# Substitutions in a minibinder against superinfection exclusion protein

Target, superinfection exclusion protein: MKLRVWHIPQVPGKPFYISVNDIREAKKVMDILAAYDLFQLENNIKPDFCNTSGVQQWDEQRNEWYDWDIETEDDYFNNVDEYLENDEEIQKFSEELFSQLKGAVG

Starting binder: QIPSKKRSKTILERLVRQSAKNIKYSKDKEELKEMKKKEIIILAAYFNIDSSELLKELEELVKAQ

Modelled complex:
């Protein structure tokens, strides 16, 4: 299964792509890039950009990328955050990452 | 230049979710919220997509946080 993150730091600008091995890696990469964008705003490095990101999966039959989704036995997901919302290790990673931006109580 | 309608909707829907998250972690939540609302209106117009549902979703996500 071939996956990539697409990240646009300033819509409607050019996407930046990162190949990833699985959806957990995709989530971490998305959060790192988003946190760094917010870090730059909060520290007056640059005006905040209008950022967005997601995950694409390769369709081998059509030879094209499409928006990632997954069907499990009981559920369907097309949002990485919702799919991983009960993953405690990923949630801890994300909270620790974003908490540092404010010097905030974690 | 302008992505397909489907791709444009994906970009904007993901932008709304990212904006809510940025607001959650910002120092100046009300200021950032107003900035993101203006950006959504401008970009929806650029992509020829109605902004009303996007703004409604932003409000719902921010309230849930």
């Amino acid at each position: 299964m071939k996956l990539r993150v697409w990240h646009i730091p300033q819509v409607p600008g050019k996407p930046f792509y990162i190949s990833v091995n699985d959806i957990r890696e995709a989530k971490k990469v998305m959060d790192i890039l988003a946190a760094y964008d917010l870090f730059q705003l909060e520290n007056n490095i640059k005006p905040d950009f209008c950022n967005t990101s997601g995950v694409q999966q390769w369709d081998e039959q059509r030879n094209e990328w499409y928006d990632w989704d997954i069907e499990t036995e009981d559920d369907y997901f097309n949002n990485v955050d919702e799919y991983l919302e009960n993953d405690e290790e990923i949630q801890k990673f994300s909270e620790e990452l974003f908490s540092q931006l404010k010097g905030a109580v974690g | 230049q302008i992505p397909s309608k489907k791709r444009s909707k994906t970009i904007l829907e993901r932008l709304v979710r990212q904006s809510a998250k940025n607001i959650k972690y910002s120092k100046d939540k009300e200021e950032l919220k107003e900035m993101k609302k203006k950006e959504i209106i401008i970009l929806a117009a650029y992509f020829n997509i109605d902004s009303s549902e996007l703004l409604k979703e932003l409000e719902e996500l921010v309230k849930a946080q």

All structures and all changes in binding described here are computed estimates, not measurements.

Round 1. The binder's glutamine 18, which rests against target Asn51, changes to asparagine, and lysine 37, which has no stable contact, to arginine. With these substitutions, the predicted hold on the target loosens. Binder Asn18 hydrogen-bonds to target Asn51 while binder Asn22 stops doing so, suggesting that the two compete for one partner.

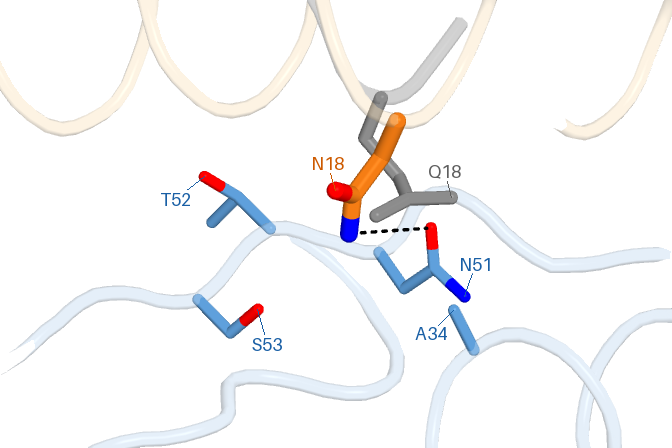
Glutamine 18 to asparagine, with the old side chain gray, the new one orange, and target Ala34, Asn51, Thr52 and Ser53 blue. These views use one predicted model apiece and draw its polar contacts as dashes; the text goes by what most predictions agree on, which may be fewer bonds.

Round 2. Binder lysine 21 changes to tyrosine and serine 26 to glutamate. On the target, the lysine pairs with Asp31, touches Phe98 and lies near Lys27, while the serine grazes Glu42. The variant is expected to bind less tightly than the incumbent, the best design so far. Binder Tyr21 keeps only target Phe98, Glu26 finds no partner, and the binder's own Lys27 leaves target Glu42. Losing the salt bridge probably outweighs any relief from like-charge repulsion.

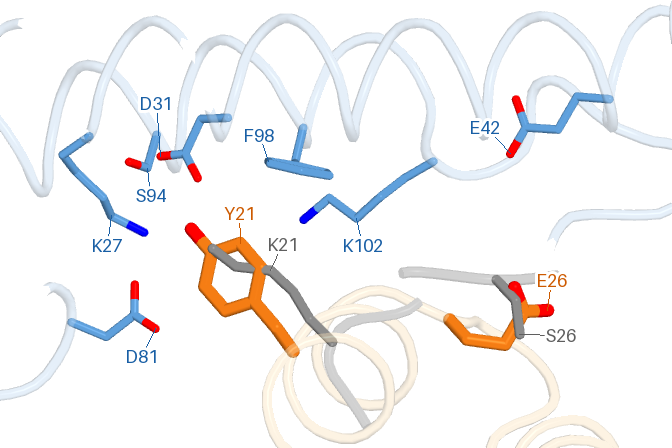
Lysine 21 to tyrosine and serine 26 to glutamate, with target Lys27, Asp31, Glu42 and Phe98.

Round 3. Binder arginine 7, which lies against target Trp6, changes to glutamate. Leucine 43 changes to valine and phenylalanine 47 to tyrosine, both at sites touching target Val11. The set is a predicted loss for binding. Both latter sites keep their contact, but binder Glu7 leaves target Trp6, making the charge reversal the likeliest cause.

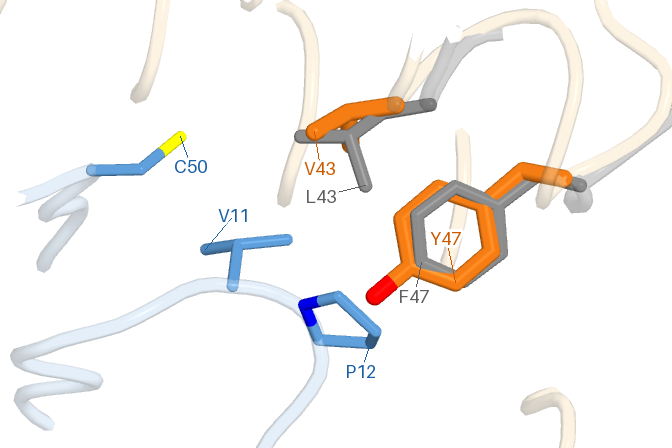
Leucine 43 to valine and phenylalanine 47 to tyrosine, with target Val11, Pro12 and Cys50.

Round 4. Binder arginine 14 changes to methionine, glutamine 18 to tyrosine and lysine 21 to methionine. The arginine engages target Trp6, Ser53 and Asp81, the glutamine Asn51, and the lysine Asp31 and Phe98. The modelled hold loosens greatly. Binder Tyr18 reaches target Met30, Asp31 and Ala34, but neither methionine can form a salt bridge, and the new packing probably cannot replace those charge pairs.

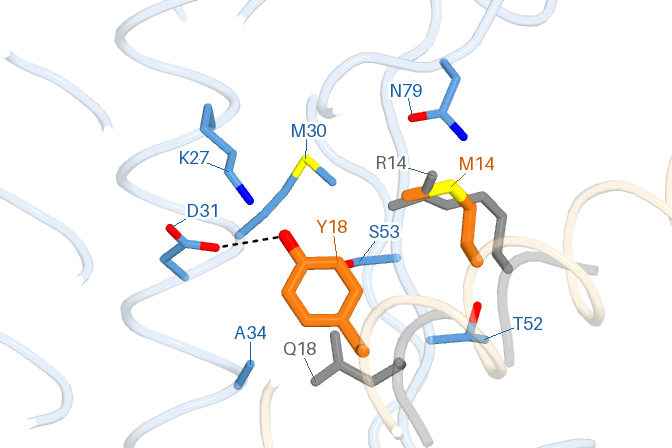
Arginine 14 to methionine and glutamine 18 to tyrosine, with target Met30, Asp31, Ala34 and Ser53.

Round 5. Binder isoleucine 11, nestled against target Trp6, Ile8 and Val11, changes to valine. Tyrosine 25, which hydrogen-bonds to target Glu95 and touches Phe98 and Lys102, changes to glutamate. This variant is predicted to bind far less tightly than the incumbent. The valine retains only target Val11, and the glutamate only Phe98. Reduced nonpolar packing and a negative charge near target Glu95 may both contribute.

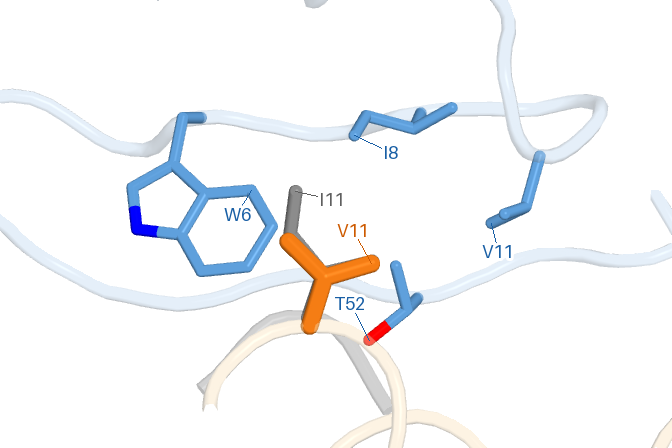
Isoleucine 11 to valine, with target Trp6, Ile8, Val11 and Thr52.

Round 6. Binder arginine 17 changes to tyrosine, lysine 36 to alanine and glutamate 39 to asparagine. The arginine pairs with target Glu82, the lysine brushes Phe49 and Cys50, and the glutamate rests on Cys50. The set is a predicted win and becomes the incumbent. Binder Tyr17 hydrogen-bonds to target Asn79 and Glu82, Asn39 keeps target Cys50, and binder Met35 gains target Phe49. Either the new hydrogen bonds or the removal of charges beside a nonpolar patch could be responsible.

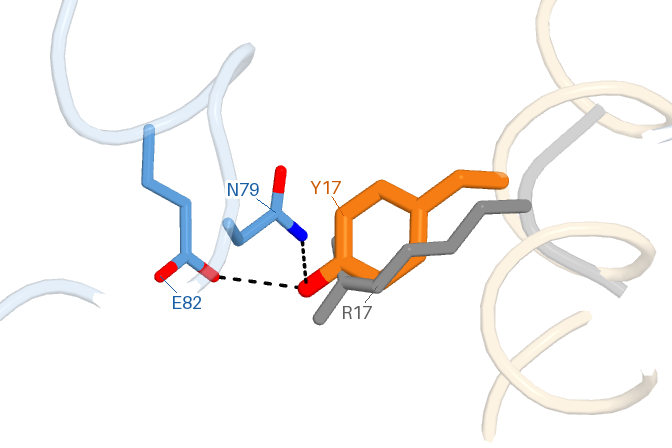
Arginine 17 to tyrosine, with target Asn79 and Glu82.

Round 7. Binder arginine 7 changes to glycine, arginine 14 to alanine and tyrosine 25 to phenylalanine. The arginines touch target Trp6 and pair with Asp67 and Asp81, respectively, and the tyrosine hydrogen-bonds to target Glu95. The predicted hold loosens sharply. The binder cannot be placed reliably, so its new contacts are unknown, but removing two salt bridges and a hydrogen-bonding hydroxyl is a plausible cause.

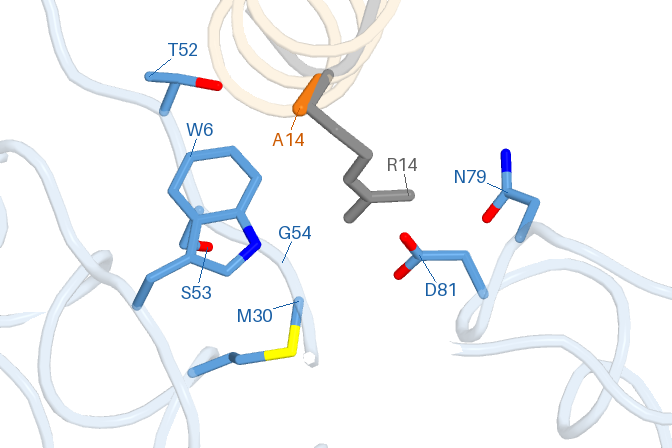
Arginine 14 to alanine, overlaid on the earlier design's pose, with target Trp6, Ser53, Asn79 and Asp81.

Round 8. In the binder's second helix, asparagine 39, against target Cys50, and phenylalanine 47, against target Val11, each change to valine. The variant is expected to bind much more weakly than the incumbent, and no trustworthy arrangement of the complex emerges. Valine is short and a poor helix former, so both reach and helix stability may suffer.

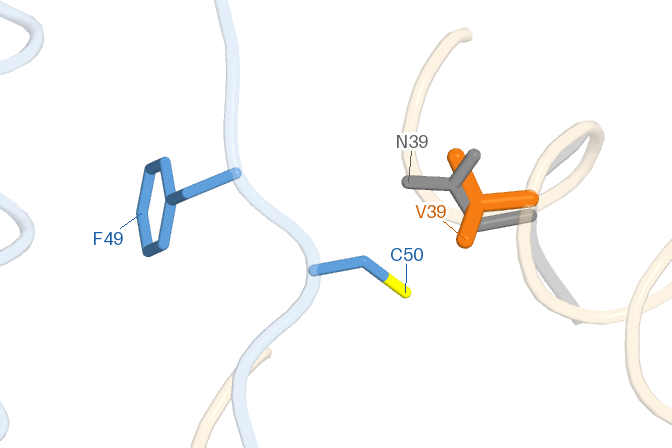
Asparagine 39 to valine, overlaid on the earlier design's pose, with target Phe49 and Cys50.

Round 9. Binder tyrosine 17, bonded to target Asn79 and Glu82, reverts to arginine. Glutamine 18, on target Asn51, changes to asparagine, and lysine 63, without a stable contact, to alanine. The combination is a computed loss for binding. Binder Arg17 regains its salt bridge to target Glu82, but Asn18 only skims the target, and binder Leu15 stops packing against target Thr52. Weaker contact along the first helix may explain the result.

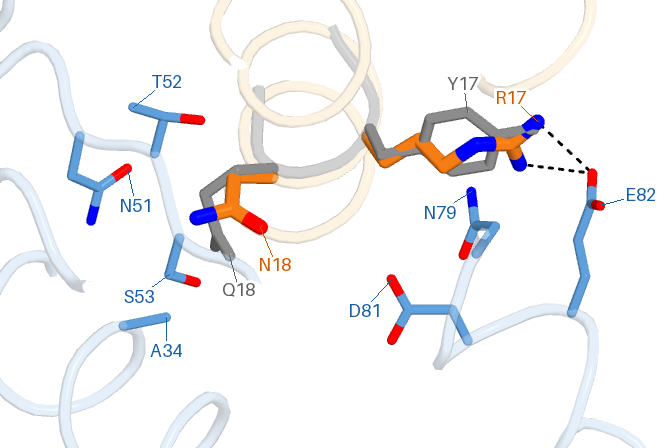
Tyrosine 17 to arginine and glutamine 18 to asparagine, with target Asn51, Thr52, Asn79 and Glu82.

Round 10. Binder threonine 10 changes to aspartate, lysine 21 to asparagine and tyrosine 25 to aspartate. Their polar partners include target Asp67, Asp31 and Glu95, respectively. With these substitutions, the modelled hold is far looser, and the binder's position becomes uncertain. Repulsion is a likely factor, since two acids appear at sites facing target acids while a positive charge disappears.

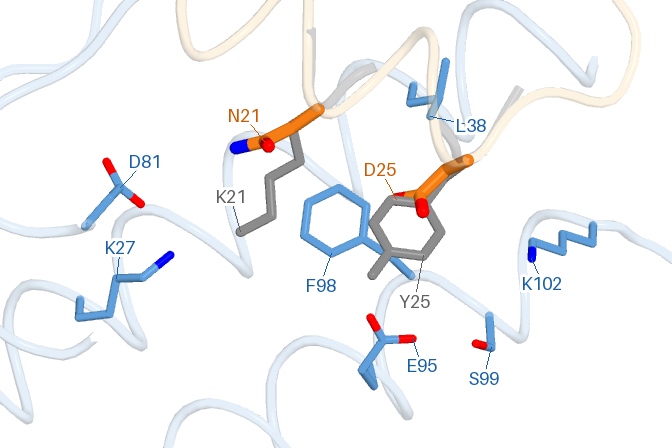
Tyrosine 25 to aspartate and lysine 21 to asparagine, overlaid on the earlier design's pose, with target Asp81, Glu95 and Phe98.

Round 11. Binder isoleucine 11 changes to methionine, glutamine 18 to leucine and asparagine 22 to tyrosine. The isoleucine touches target Trp6, Ile8 and Val11, both amides meet target Asn51, and the asparagine also touches Phe49. The variant is predicted to bind far less tightly than the incumbent. Binder Tyr22 spreads across target Ala34, Leu38, Phe49, Asn51 and Phe98, but binder Met11 loses target Ile8 and Val11, and binder Leu15 its backbone bond to target Thr52. The added bulk may shift the helix.

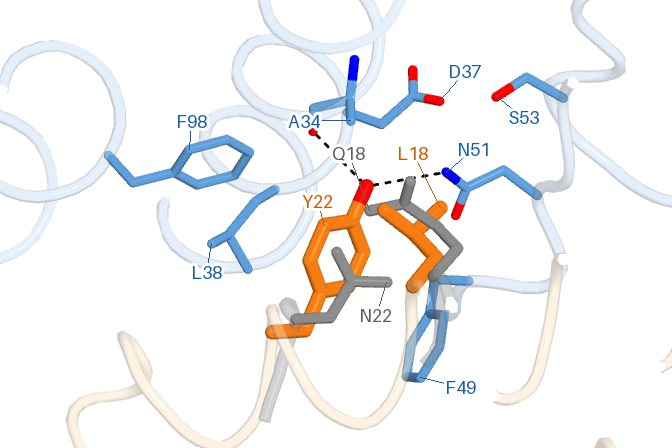
Asparagine 22 to tyrosine and glutamine 18 to leucine, with target Ala34, Leu38, Phe49 and Asn51.

Round 12. Binder serine 26, a loop residue grazing target Leu38 and Glu42, changes to alanine, and phenylalanine 47, on target Val11, to tyrosine. The pair is a predicted gain for binding and is carried forward. Both positions keep the same contacts, which leaves the gain unexplained.

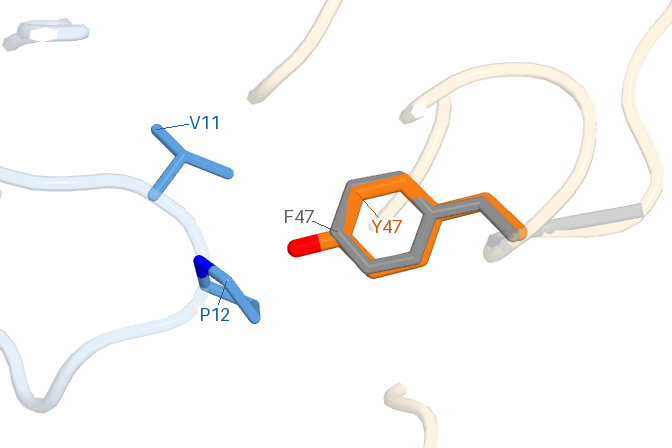
Phenylalanine 47 to tyrosine, with target Val11 and Pro12.

Round 13. Binder glutamine 18 changes to asparagine, asparagine 22 to methionine and leucine 43 to alanine. The glutamine touches target Asn51, the old asparagine Asn51 and Phe49, and the leucine Val11. The predicted hold tightens, and this design becomes the incumbent. Binder Asn18 hydrogen-bonds to target Asn51 and Ser53, binder Met22 lies across target Asp37, Leu38 and Phe49, and binder Ala43 scarcely reaches target Val11. Unlike in rounds 1 and 9, Asn18 has no rival at position 22, which may let one residue bond while the other packs.

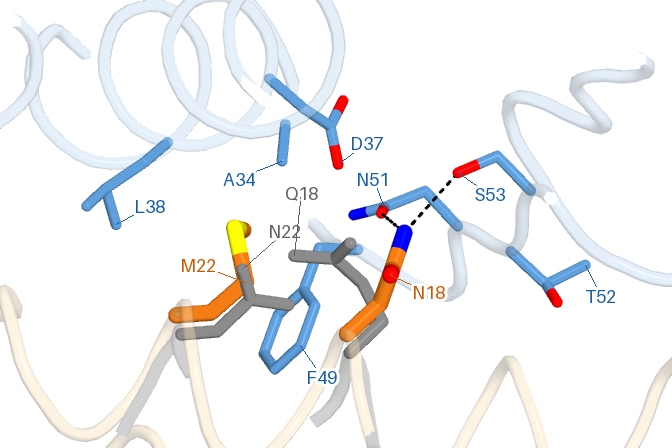
Asparagine 22 to methionine and glutamine 18 to asparagine, with target Asp37, Leu38, Phe49, Asn51 and Ser53.

Round 14. Binder isoleucine 11, against target Trp6 and Ile8, changes to alanine, and asparagine 39, which engages target Asp48, Phe49 and Cys50, to glutamine. The variant is expected to bind less tightly than the incumbent. Binder Ala11 keeps only its backbone bond to target Thr52, and binder Gln39 touches target Asp48 without hydrogen-bonding to it. Either loss could account for the decline.

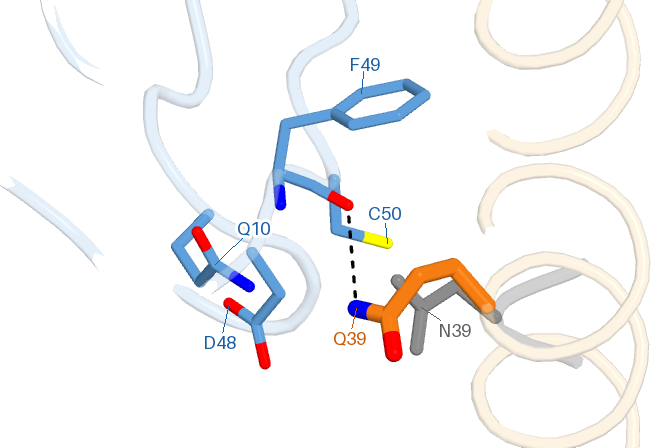
Asparagine 39 to glutamine, with target Asp48, Phe49 and Cys50.

Round 15. Binder isoleucine 11 changes to phenylalanine, lysine 24 to arginine and tyrosine 46 to valine. The isoleucine touches target Trp6 and Ile8, the lysine pairs with target Glu95, and the tyrosine covers target Pro12. The set is a predicted loss for binding. Binder Phe11 adds packing and Arg24 keeps the salt bridge, but Val46 leaves the target, and binder Arg7, Thr10 and Tyr47 also lose contacts. Crowding by the new ring or uncovering the proline may be responsible.

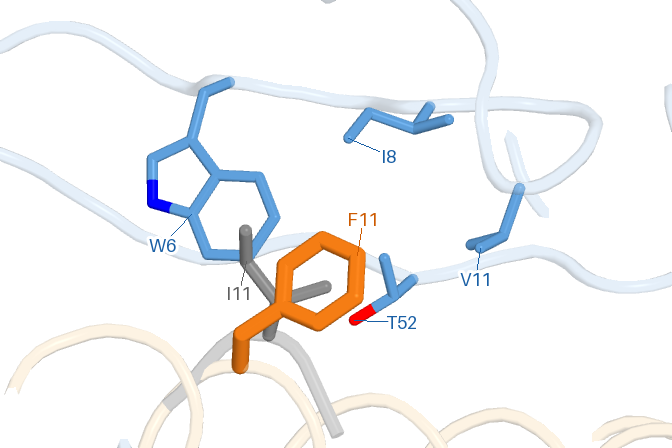
Isoleucine 11 to phenylalanine, with target Trp6, Ile8, Val11 and Thr52.

Round 16. Binder asparagine 18, bonded to target Asn51 and Ser53, changes to tyrosine. Serine 19, which brushes target Phe49, changes to alanine, and alanine 36, which rests on it, to tyrosine. The computed hold loosens greatly. Binder Tyr18 bonds to the backbone of target Met30, and binder Tyr36 to target Asn51, while binder Tyr17 loses its bond to target Glu82. The two rings probably disturb a close-fitting polar network.

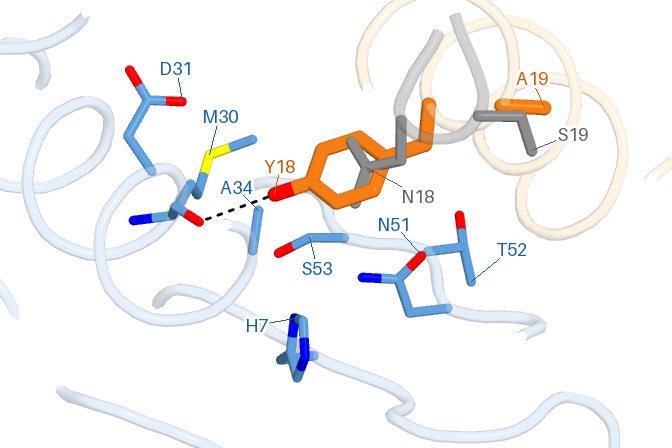
Asparagine 18 to tyrosine and serine 19 to alanine, with target Met30, Ala34, Asn51 and Ser53.

Round 17. Binder tyrosine 17 changes to threonine, tyrosine 25 to isoleucine and alanine 36 to phenylalanine. The tyrosines hydrogen-bond to target Glu82 and Glu95, respectively, and the alanine touches target Phe49. The variant is predicted to bind much less tightly than the incumbent. Binder Thr17 hardly reaches the target, Ile25 and Phe36 make only nonpolar contacts, and Lys24 loses its salt bridge to target Glu95. Packing apparently does not compensate for the lost bonds to these glutamates.

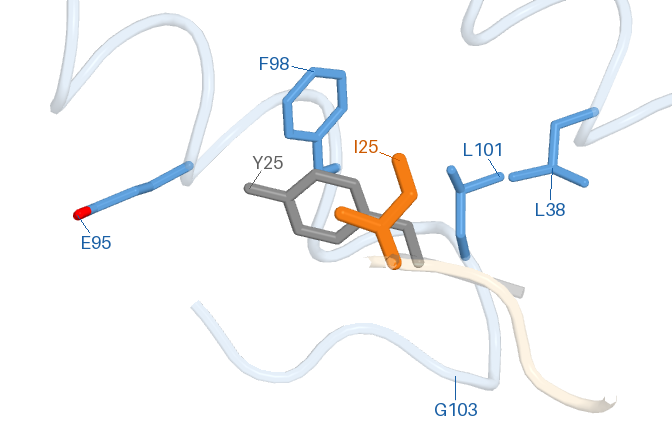
Tyrosine 25 to isoleucine, with target Leu38, Glu95, Phe98 and Leu101.

The best design overall is that of round 13: QIPSKKRSKTILERLVYNSAKMIKYAKDKEELKEMAKKNIIIAAAYYNIDSSELLKELEELVKAQ

It carries the substitutions of rounds 6, 12 and 13, giving binder Tyr17, Asn18, Met22, Ala26, Ala36, Asn39, Ala43 and Tyr47. Its interface is modelled with confidence, and it is predicted to bind far better than the starting design.

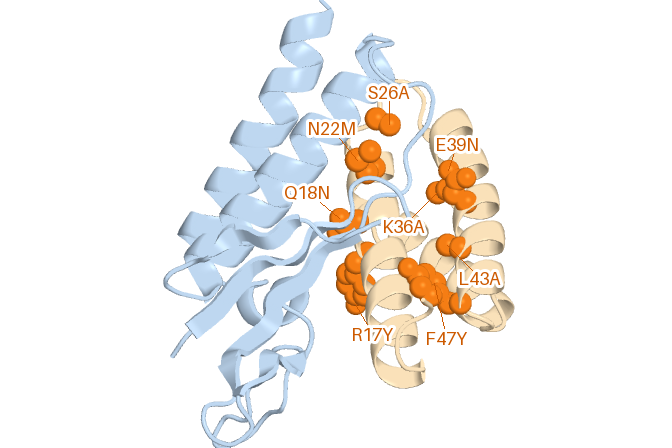
The final complex, with the target pale blue, the binder pale orange and side chains that differ from the start as orange spheres.

The predictions favor a first binder helix that meets the target's acids with positive charges or hydrogen-bond donors: Arg7 and Thr10 for target Asp67, Arg14 and Lys21 for target Asp81, Lys21 also for target Asp31, Tyr17 for target Glu82, and Lys24 and Tyr25 for target Glu95. They favor a medium-sized, branched isoleucine at binder position 11 against target Trp6 and Ile8, and a short amide at 18 when it is paired with a flexible, nonpolar methionine at 22. On the second helix, they favor alanine at 36 and asparagine at 39 beside the target loop from Asp48 to Cys50, with aromatic rings at 46 and 47 over target Pro12 and Val11.

The predictions disfavor acids at binder positions 7, 10 and 25, loss of positive charge at 14 or 21, large rings at 11, 18, 22 or 36, and small side chains at 11, 46 or 47. Because every round combines substitutions, each single-position preference remains an inference.